The surface that the binder covered on its target, an SRPBCC family protein from Nocardia, consisted of a largely nonpolar helix, the loops and strand residues beside it, and a group of arginines at one edge. The binder was a helical miniprotein of 64 residues. All structures and effects on binding described here came from computation, and none was tested by experiment.

Target sequence: MAFAIQRTIDAPIEVVFDWLAEVTNYARVPGIFRAISTSPGAPDPRGVGLRREVSAAGVLFSEEITEFTPPSRIGYVVRRSKPSLPHRGGTIELRPEGDRTLVVWTIFFQVSTPVIGKAATALGAVALGAGFRLILATAARECRRGVRS

Starting binder sequence: NLFYFFLLMIKYANAVEEFPDAEDDDEDFKELTRSYERALKGGEEDREEFKAILKAFVEKRKAQ

A model of the two together, with the target as the first chain:
Amino acid sequence: MAFAIQRTIDAPIEVVFDWLAEVTNYARVPGIFRAISTSPGAPDPRGVGLRREVSAAGVLFSEEITEFTPPSRIGYVVRRSKPSLPHRGGTIELRPEGDRTLVVWTIFFQVSTPVIGKAATALGAVALGAGFRLILATAARECRRGVRS
Amino acid sequence: NLFYFFLLMIKYANAVEEFPDAEDDDEDFKELTRSYERALKGGEEDREEFKAILKAFVEKRKAQ
Repeated sequence: MAFAIQRTIDAPIEVVFDWLAEVTNYARVPGIFRAISTSPGAPDPRGVGLRREVSAAGVLFSEEITEFTPPSRIGYVVRRSKPSLPHRGGTIELRPEGDRTLVVWTIFFQVSTPVIGKAATALGAVALGAGFRLILATAARECRRGVRS
Repeated sequence: NLFYFFLLMIKYANAVEEFPDAEDDDEDFKELTRSYERALKGGEEDREEFKAILKAFVEKRKAQ
């Protein structure tokens, strides 16, 4: 299953791509307490094969970059999370819109629940979407400042 | 508790989305953000403080 969120960011596509590709930027998102690269990708250190760990609100996500096409696309998988959550990976697609950038983040998740679990699954999906919306909000704020500096 | 963290995060994200033009220099937004992060790391008093600050933030913005 998948859902997508999107945001137009007031910055050129290369600025937005570089922000999203640098995992340490995510540690400045409210509620993300740690975001580090644990093993670089190759040939681009930020690209395919990069492994990273992101700690957010009591969950540790261990992720790996599986697609990397600057300036327009990043794909990743969630290798595991602690505790185990249904988030399996995602894609980030960027398109220029004049001097601005449209970002579309598609999130893949796997859901199988009994009737009581449907409410917990719905909360989990809303929470997951909320987290990614906060990442894009921070990207938008910081990319505006990055353009000026 | 993971359930509680999800609820706090949803409340914060909804406020950010409802008022998307909050500025870097907006002191009310900075206070909301700090209280949210304290609530995620702290106990019941921190969570109650966040809820109160959030309520005041939303009420102030809707009154404009």

In the starting model, the binder's first helix lay along the target helix from Leu123 to Leu134, with its early residues also touching the target's Ala57, Gly58, Pro83 and Leu85. Its second helix reached the target's Arg141 and Arg145, and its third covered the target's Pro30, Gly31 and Phe33. Each variant was made from, and compared with, the parent sequence, meaning the best design up to that point. All substitutions were in the binder.

The first variant, p.Met9Asn + p.Val16Leu + p.Asp24Glu, scored far below the parent sequence. Met9 had rested on target Ala127, Val16 on target Leu134, and Asp24 had formed salt bridges with target Arg141 and Arg145. The variant could not be placed reliably on the target. A polar amide at a nonpolar contact was a plausible cause, but the substitutions were not separated.

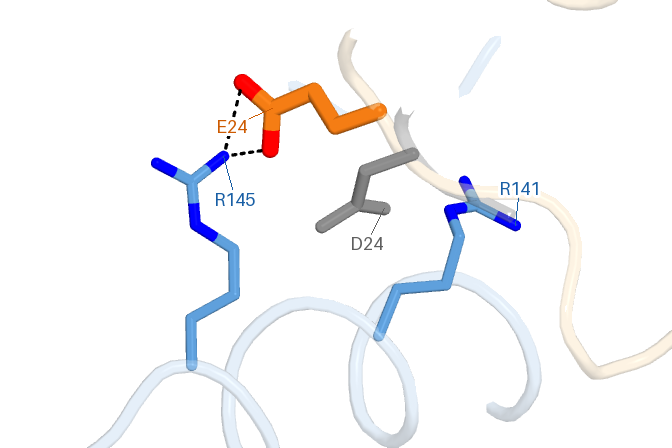
The p.Asp24Glu site near target Arg141 and Arg145, with the old side chain in gray, the new one in orange and target residues in blue. Here and below, any dashes link polar atoms that lie close in one sampled model; a bond that most other predictions lack is treated as absent in the text.

For p.Ala13Asp + p.Phe29Leu + p.Tyr36Ile, the predicted effect was strongly negative. Ala13 had sat against target Ala130 and Leu134, Phe29 had grazed target Arg141, and Tyr36 had covered target Pro30. No dependable binding mode emerged. Burying a charge at position 13 may have been costly, as may losing either aromatic ring.

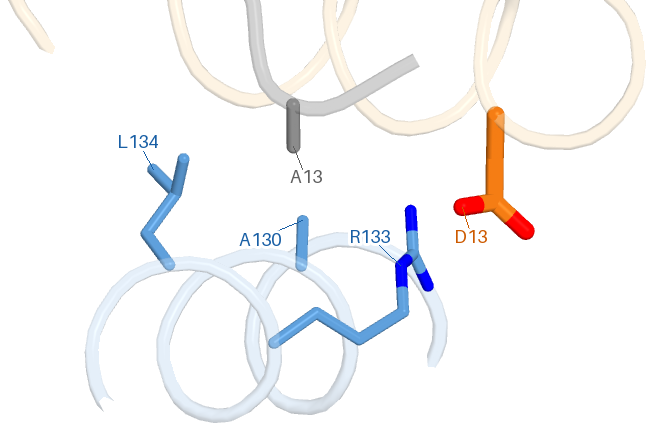
The p.Ala13Asp substitution, overlaid on the earlier design's pose, with target Ala130, Arg133 and Leu134.

With p.Phe3Pro + p.Tyr36Phe + p.Glu37Gln, the ranking was essentially unchanged, and the parent sequence stayed. Pro3 gave up the contact with target Leu123. Gln37 still touched target Pro30 but lacked the glutamate's hydrogen bond to the backbone of target Gly31, while Phe36 lay against both residues. The losses were either minor or offset within the combination.

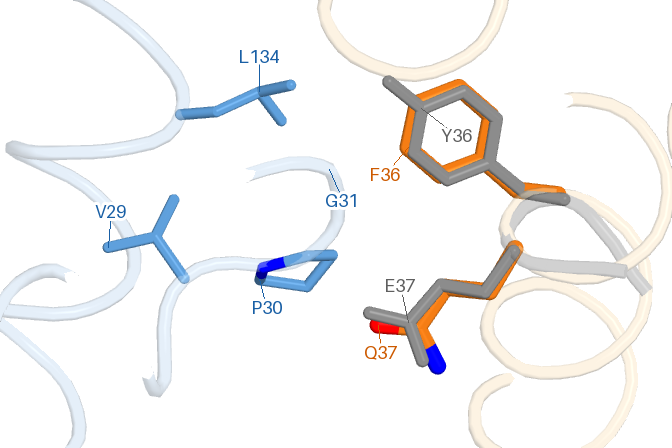
The p.Tyr36Phe and p.Glu37Gln substitutions with target Val29, Pro30, Gly31 and Leu134.

On its own, p.Tyr12Val was predicted to destabilize the complex greatly. Tyr12 had spanned target Pro30 and Leu134, linking the loop and helix parts of the site. With valine the binder's placement became uncertain, probably because a short, branched side chain could not fill that space.

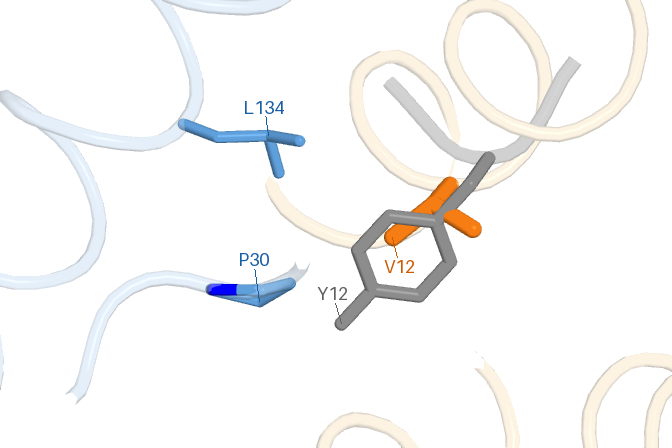
The p.Tyr12Val substitution with target Pro30 and Leu134.

Next, p.Glu17Asp ranked higher and became the parent sequence. Glu17 had formed a salt bridge with target Arg133; Asp17 kept it and also paired with target Arg7, although binder Asp24 stopped packing against target Arg141. The shorter side chain may have held the same negative charge in a better place among the arginines. The Arg7 pairing did not persist in later parent models, so it was an uncertain explanation.

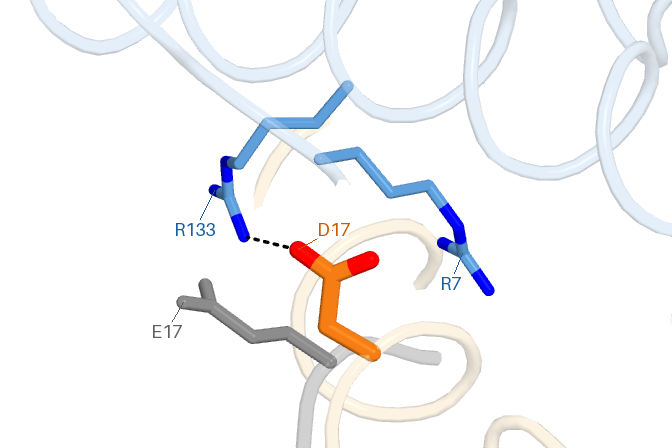
The p.Glu17Asp substitution with target Arg7 and Arg133.

The predicted effect of p.Lys51Leu was neutral, and it was not kept. Neither side chain, on the binder's fourth helix, made lasting contact with the target. Binder Glu37 picked up a contact with target Phe33, to no evident benefit.

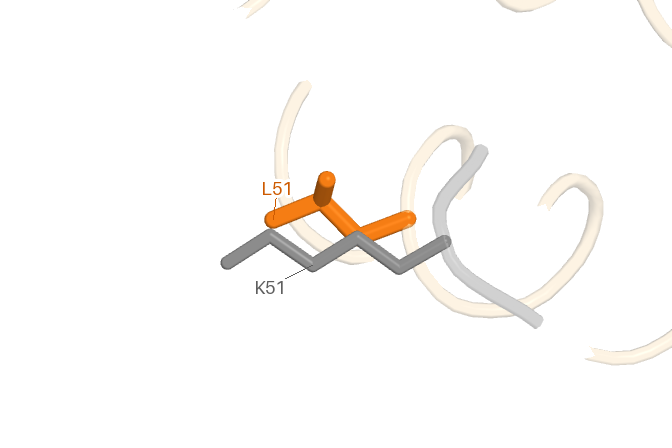
The p.Lys51Leu site, with no target residue near enough to be drawn.

The variant p.Leu40Lys ranked much lower than the parent sequence. Leu40 had packed against the ring of target Phe33, and with lysine no trustworthy pose was found. A flexible, charged side chain was presumably a poor replacement at this hydrophobic contact.

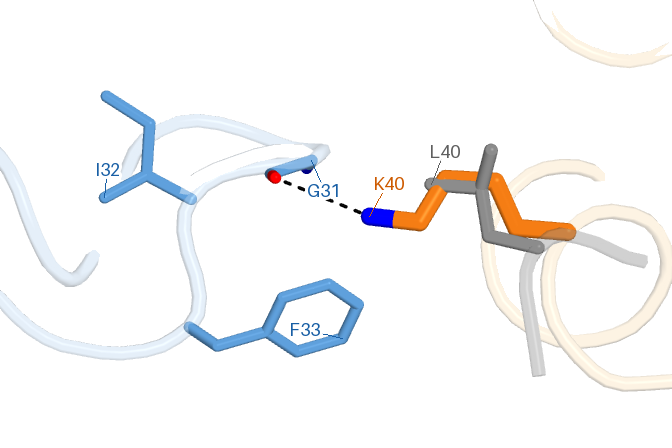
The p.Leu40Lys substitution with target Gly31, Ile32 and Phe33.

Combining p.Ile10Leu + p.Tyr12Leu + p.Tyr36Pro had a large negative predicted effect. Ile10 had touched target Val126 and Ala127, and both tyrosines had lain against target Pro30. The resulting model was too uncertain to interpret. Removing these rings and putting proline inside a helix were both plausible liabilities.

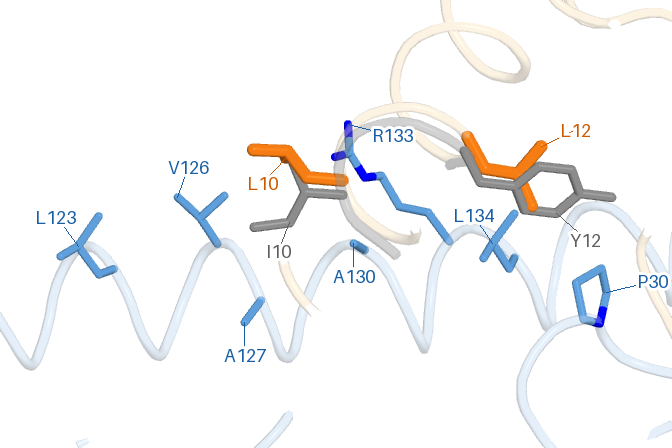
The p.Ile10Leu and p.Tyr12Leu substitutions with target Pro30, Leu123, Val126, Ala127, Ala130, Arg133 and Leu134.

When p.Glu37Leu was introduced, the design scored well below the parent sequence. Glu37 had touched target Pro30 and hydrogen-bonded to the backbone of target Gly31; with leucine, the binder had no well-defined position. Since glutamine had been tolerated in a combination without that bond, the need may have been for a polar side chain more than for the bond itself.

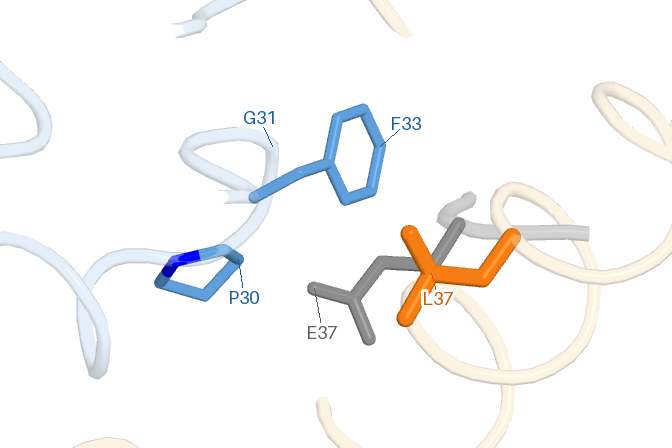
The p.Glu37Leu substitution, superimposed on the earlier design's pose, with target Pro30, Gly31 and Phe33.

After p.Phe29Tyr, the design ranked about level with the parent sequence, which was retained. Phe29 had leaned on target Arg141, whereas Tyr29 hydrogen-bonded to it. Such a bond competes with water, which may explain why the exchange brought no predicted gain.

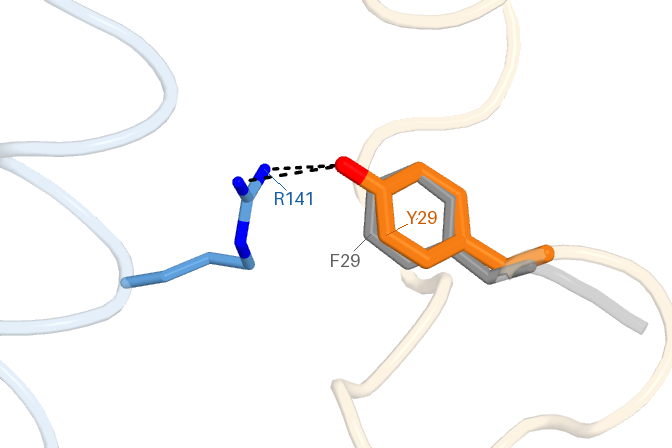
The p.Phe29Tyr substitution with target Arg141.

The combination p.Phe5Asn + p.Asp24Leu + p.Arg61Phe was predicted to stabilize the complex, and all of it was carried forward alongside Asp17. Phe5 had packed on target Ala57 and Gly58; Asn5 stayed against Ala57 and hydrogen-bonded to its backbone. Leu24 gave up the salt bridges to target Arg141 and Arg145, and position 61 remained out of contact. Elsewhere, binder Leu2 gained target Val59, and binder Glu37 gained target Phe33. An amide suits exposed loop backbone, but this variant alone could not assign the credit.

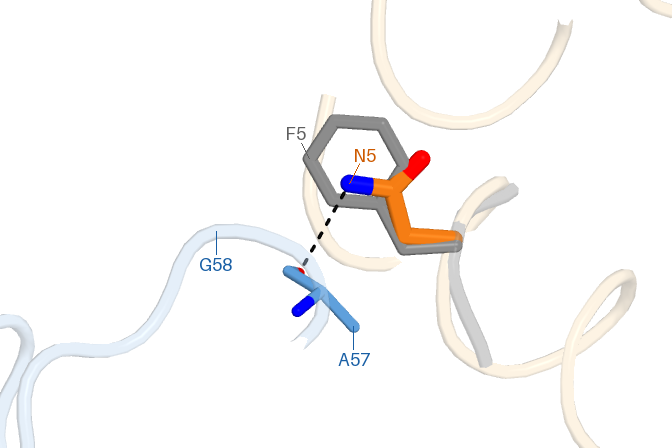
The p.Phe5Asn substitution with target Ala57 and Gly58.

Against this new parent sequence, p.Met9Thr scored far lower. Met9 had reached target Ala127, and threonine left the binder without a convincing pose. Being short and branched near the backbone, threonine probably lacked the reach and was less suited to a helix.

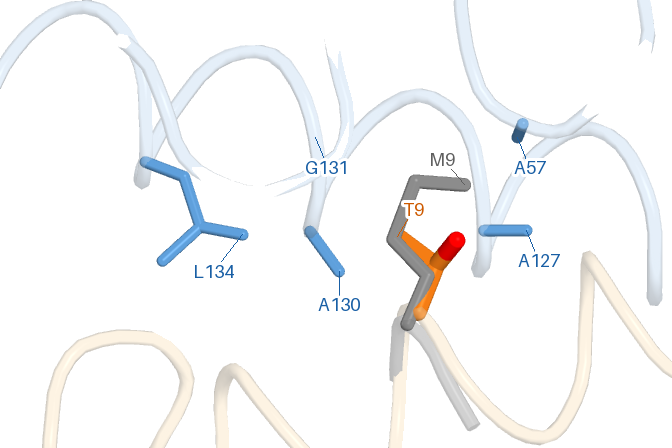
The p.Met9Thr substitution with target Ala57, Ala127, Ala130, Gly131 and Leu134.

For p.Tyr12Glu + p.Ala13Leu + p.Asp17Pro, the predicted effect was sharply negative. Glu12 and Leu13 touched the same target residues as their predecessors, but Pro17 lost the salt bridge to target Arg133. The binder shifted: its Met9 moved from target Ala127 to Gly131, and its Asn14 no longer hydrogen-bonded to target Arg133. New contacts, from binder Phe19 to target Arg133 and binder Leu54 to target Ala119, evidently did not compensate.

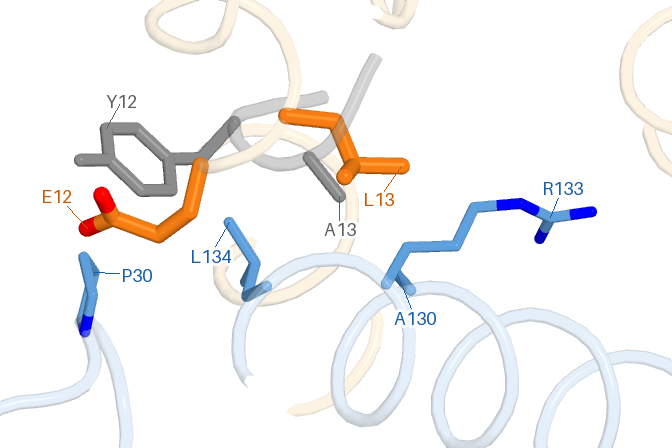
The p.Ala13Leu and p.Tyr12Glu substitutions with target Pro30, Ala130, Arg133 and Leu134.

The single substitution p.Lys41Tyr ranked lower than the parent sequence. Both lysine and tyrosine packed against target Phe33, so the contacts did not explain the decline.

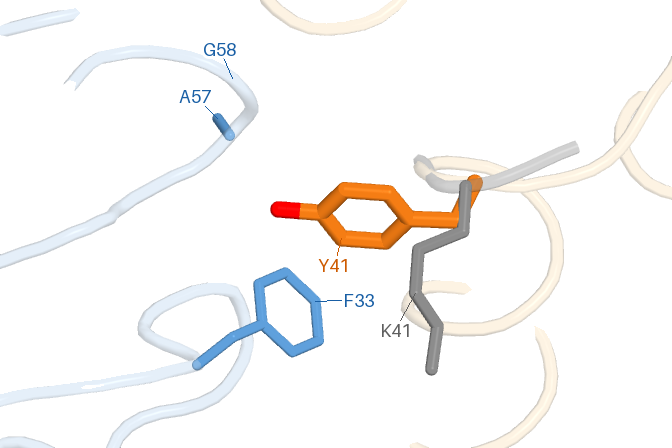
The p.Lys41Tyr substitution with target Phe33, Ala57 and Gly58.

The variant p.Leu40Arg was predicted to destabilize the complex severely. Arg40 did not maintain leucine's contact with target Phe33. The losses extended to the binder's first helix, where Leu2 left target Val59, Phe6 left target Leu85, and Asn5 lost its backbone hydrogen bond. Together with the lysine result, this suggested that a nonpolar residue here helped seat the whole binder.

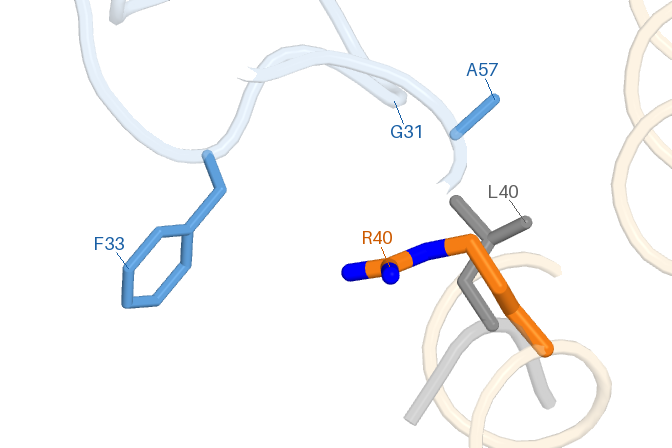
The p.Leu40Arg substitution with target Gly31, Phe33 and Ala57.

Restoring the original residue with p.Asn5Phe gave a design that scored far below the parent sequence. Phenylalanine could not supply the side-chain hydrogen bond to the backbone of target Ala57, and the pose became unreliable. This isolated the value of Asn5 in this background, although earlier designs had docked with Phe5.

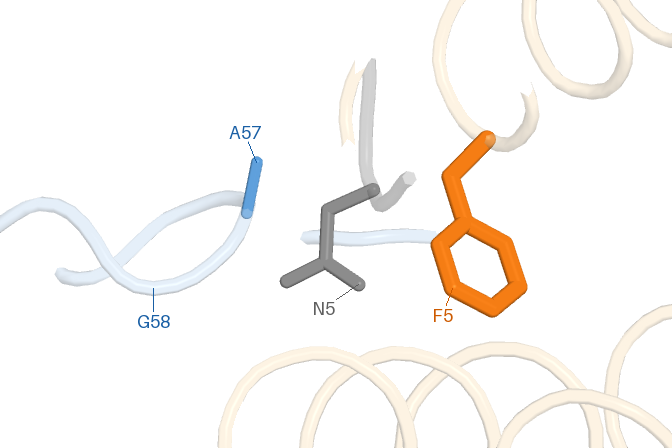
The p.Asn5Phe substitution with target Ala57 and Gly58.

The predicted effect of p.Tyr36Arg was heavily negative. Tyr36 had covered target Pro30 and Gly31, whereas the arginine variant had no credible placement. Given the earlier tolerance of phenylalanine in one combination, the aromatic face probably mattered more than the hydroxyl.

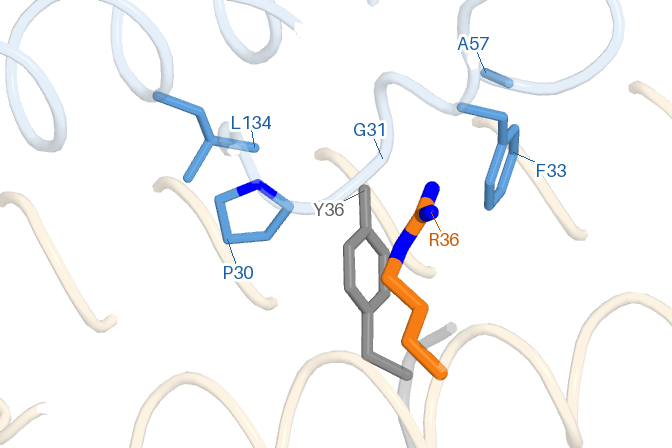
The p.Tyr36Arg substitution with target Pro30, Gly31, Phe33, Ala57 and Leu134.

With p.Asn5Phe + p.Met9Gln + p.Asn14Asp, the design ranked lower. Phe5 again packed on target Ala57 and Gly58, without the hydrogen bond. Gln9 hydrogen-bonded to the backbone of target Ala127 and touched target Ala130 and Gly131, while Asp14 replaced a hydrogen bond to target Arg133 with a salt bridge. Binder Leu2, Phe3 and Tyr36 lost contact with target Val59, Leu123 and Gly31, respectively. The decline was smaller than for p.Asn5Phe alone, so one or both of the other substitutions may have partly compensated.

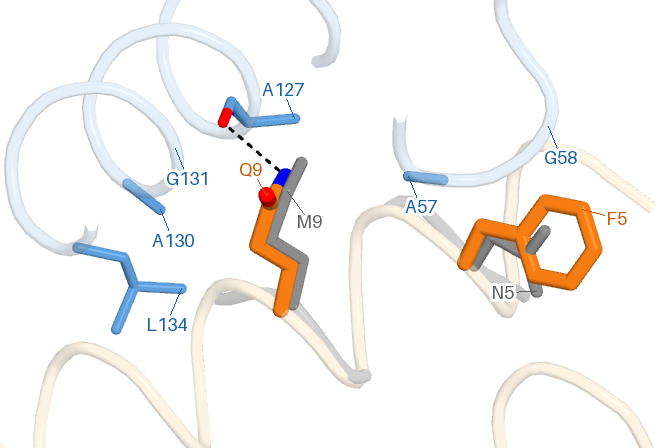
The p.Met9Gln and p.Asn5Phe substitutions with target Ala57, Gly58, Ala127, Ala130, Gly131 and Leu134.

The variant p.Ala13Tyr + p.Thr33Leu + p.Tyr36Phe scored much lower than the parent sequence and yielded no reliable complex. Binder Thr33 and Tyr36 had both touched target Pro30, and Ala13 had fitted against target Ala130 and Leu134. Crowding by the large ring at position 13 was a likely cause, though it was not tested alone.

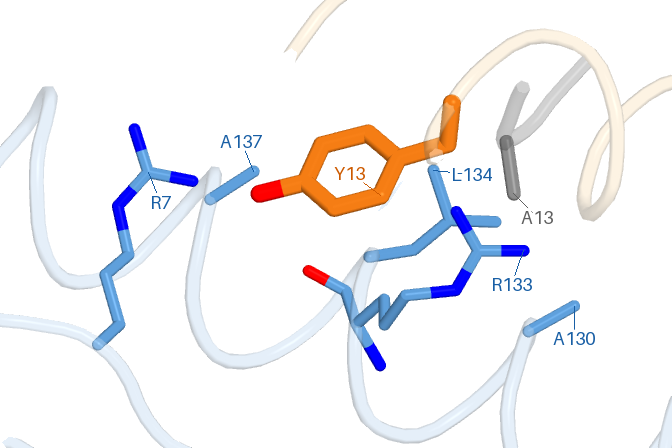
The p.Ala13Tyr substitution, laid over the earlier design's pose, with target Arg7, Ala130, Arg133, Leu134 and Ala137.

The best design overall carried p.Phe5Asn + p.Glu17Asp + p.Asp24Leu + p.Arg61Phe. It ranked far higher than the starting design, and its interface was modeled with confidence. In that model, binder Glu23 also packed on target Arg141 and formed a salt bridge with target Arg144.

Final binder sequence: NLFYNFLLMIKYANAVDEFPDAELDDEDFKELTRSYERALKGGEEDREEFKAILKAFVEKFKAQ

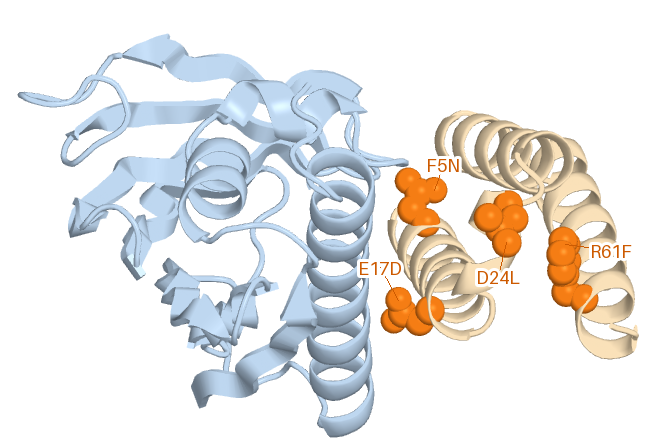
The whole final complex, with the target in pale blue, the binder in pale orange and side chains that differ from the start as orange spheres.

Along the target helix, the predictions favored a long side chain at binder position 9 against Ala127, and the large ring of binder Tyr12 between target Pro30 and Leu134. Short, branched replacements fared badly at both. Alanine appeared to suit position 13, although larger residues were tried only in combinations. At the polar margins, the models preferred Asp17 beside target Arg133 and Asn5 beside the backbone of target Ala57. The salt bridges from position 24 could be given up in a variant that improved overall.

Over the target loop at Pro30 to Phe33, the predictions favored an aromatic residue at binder position 36, a polar one at 37, leucine at 40, and lysine over tyrosine at 41. They argued against a positive charge at 36 or 40, leucine at 37, and a return to phenylalanine at 5.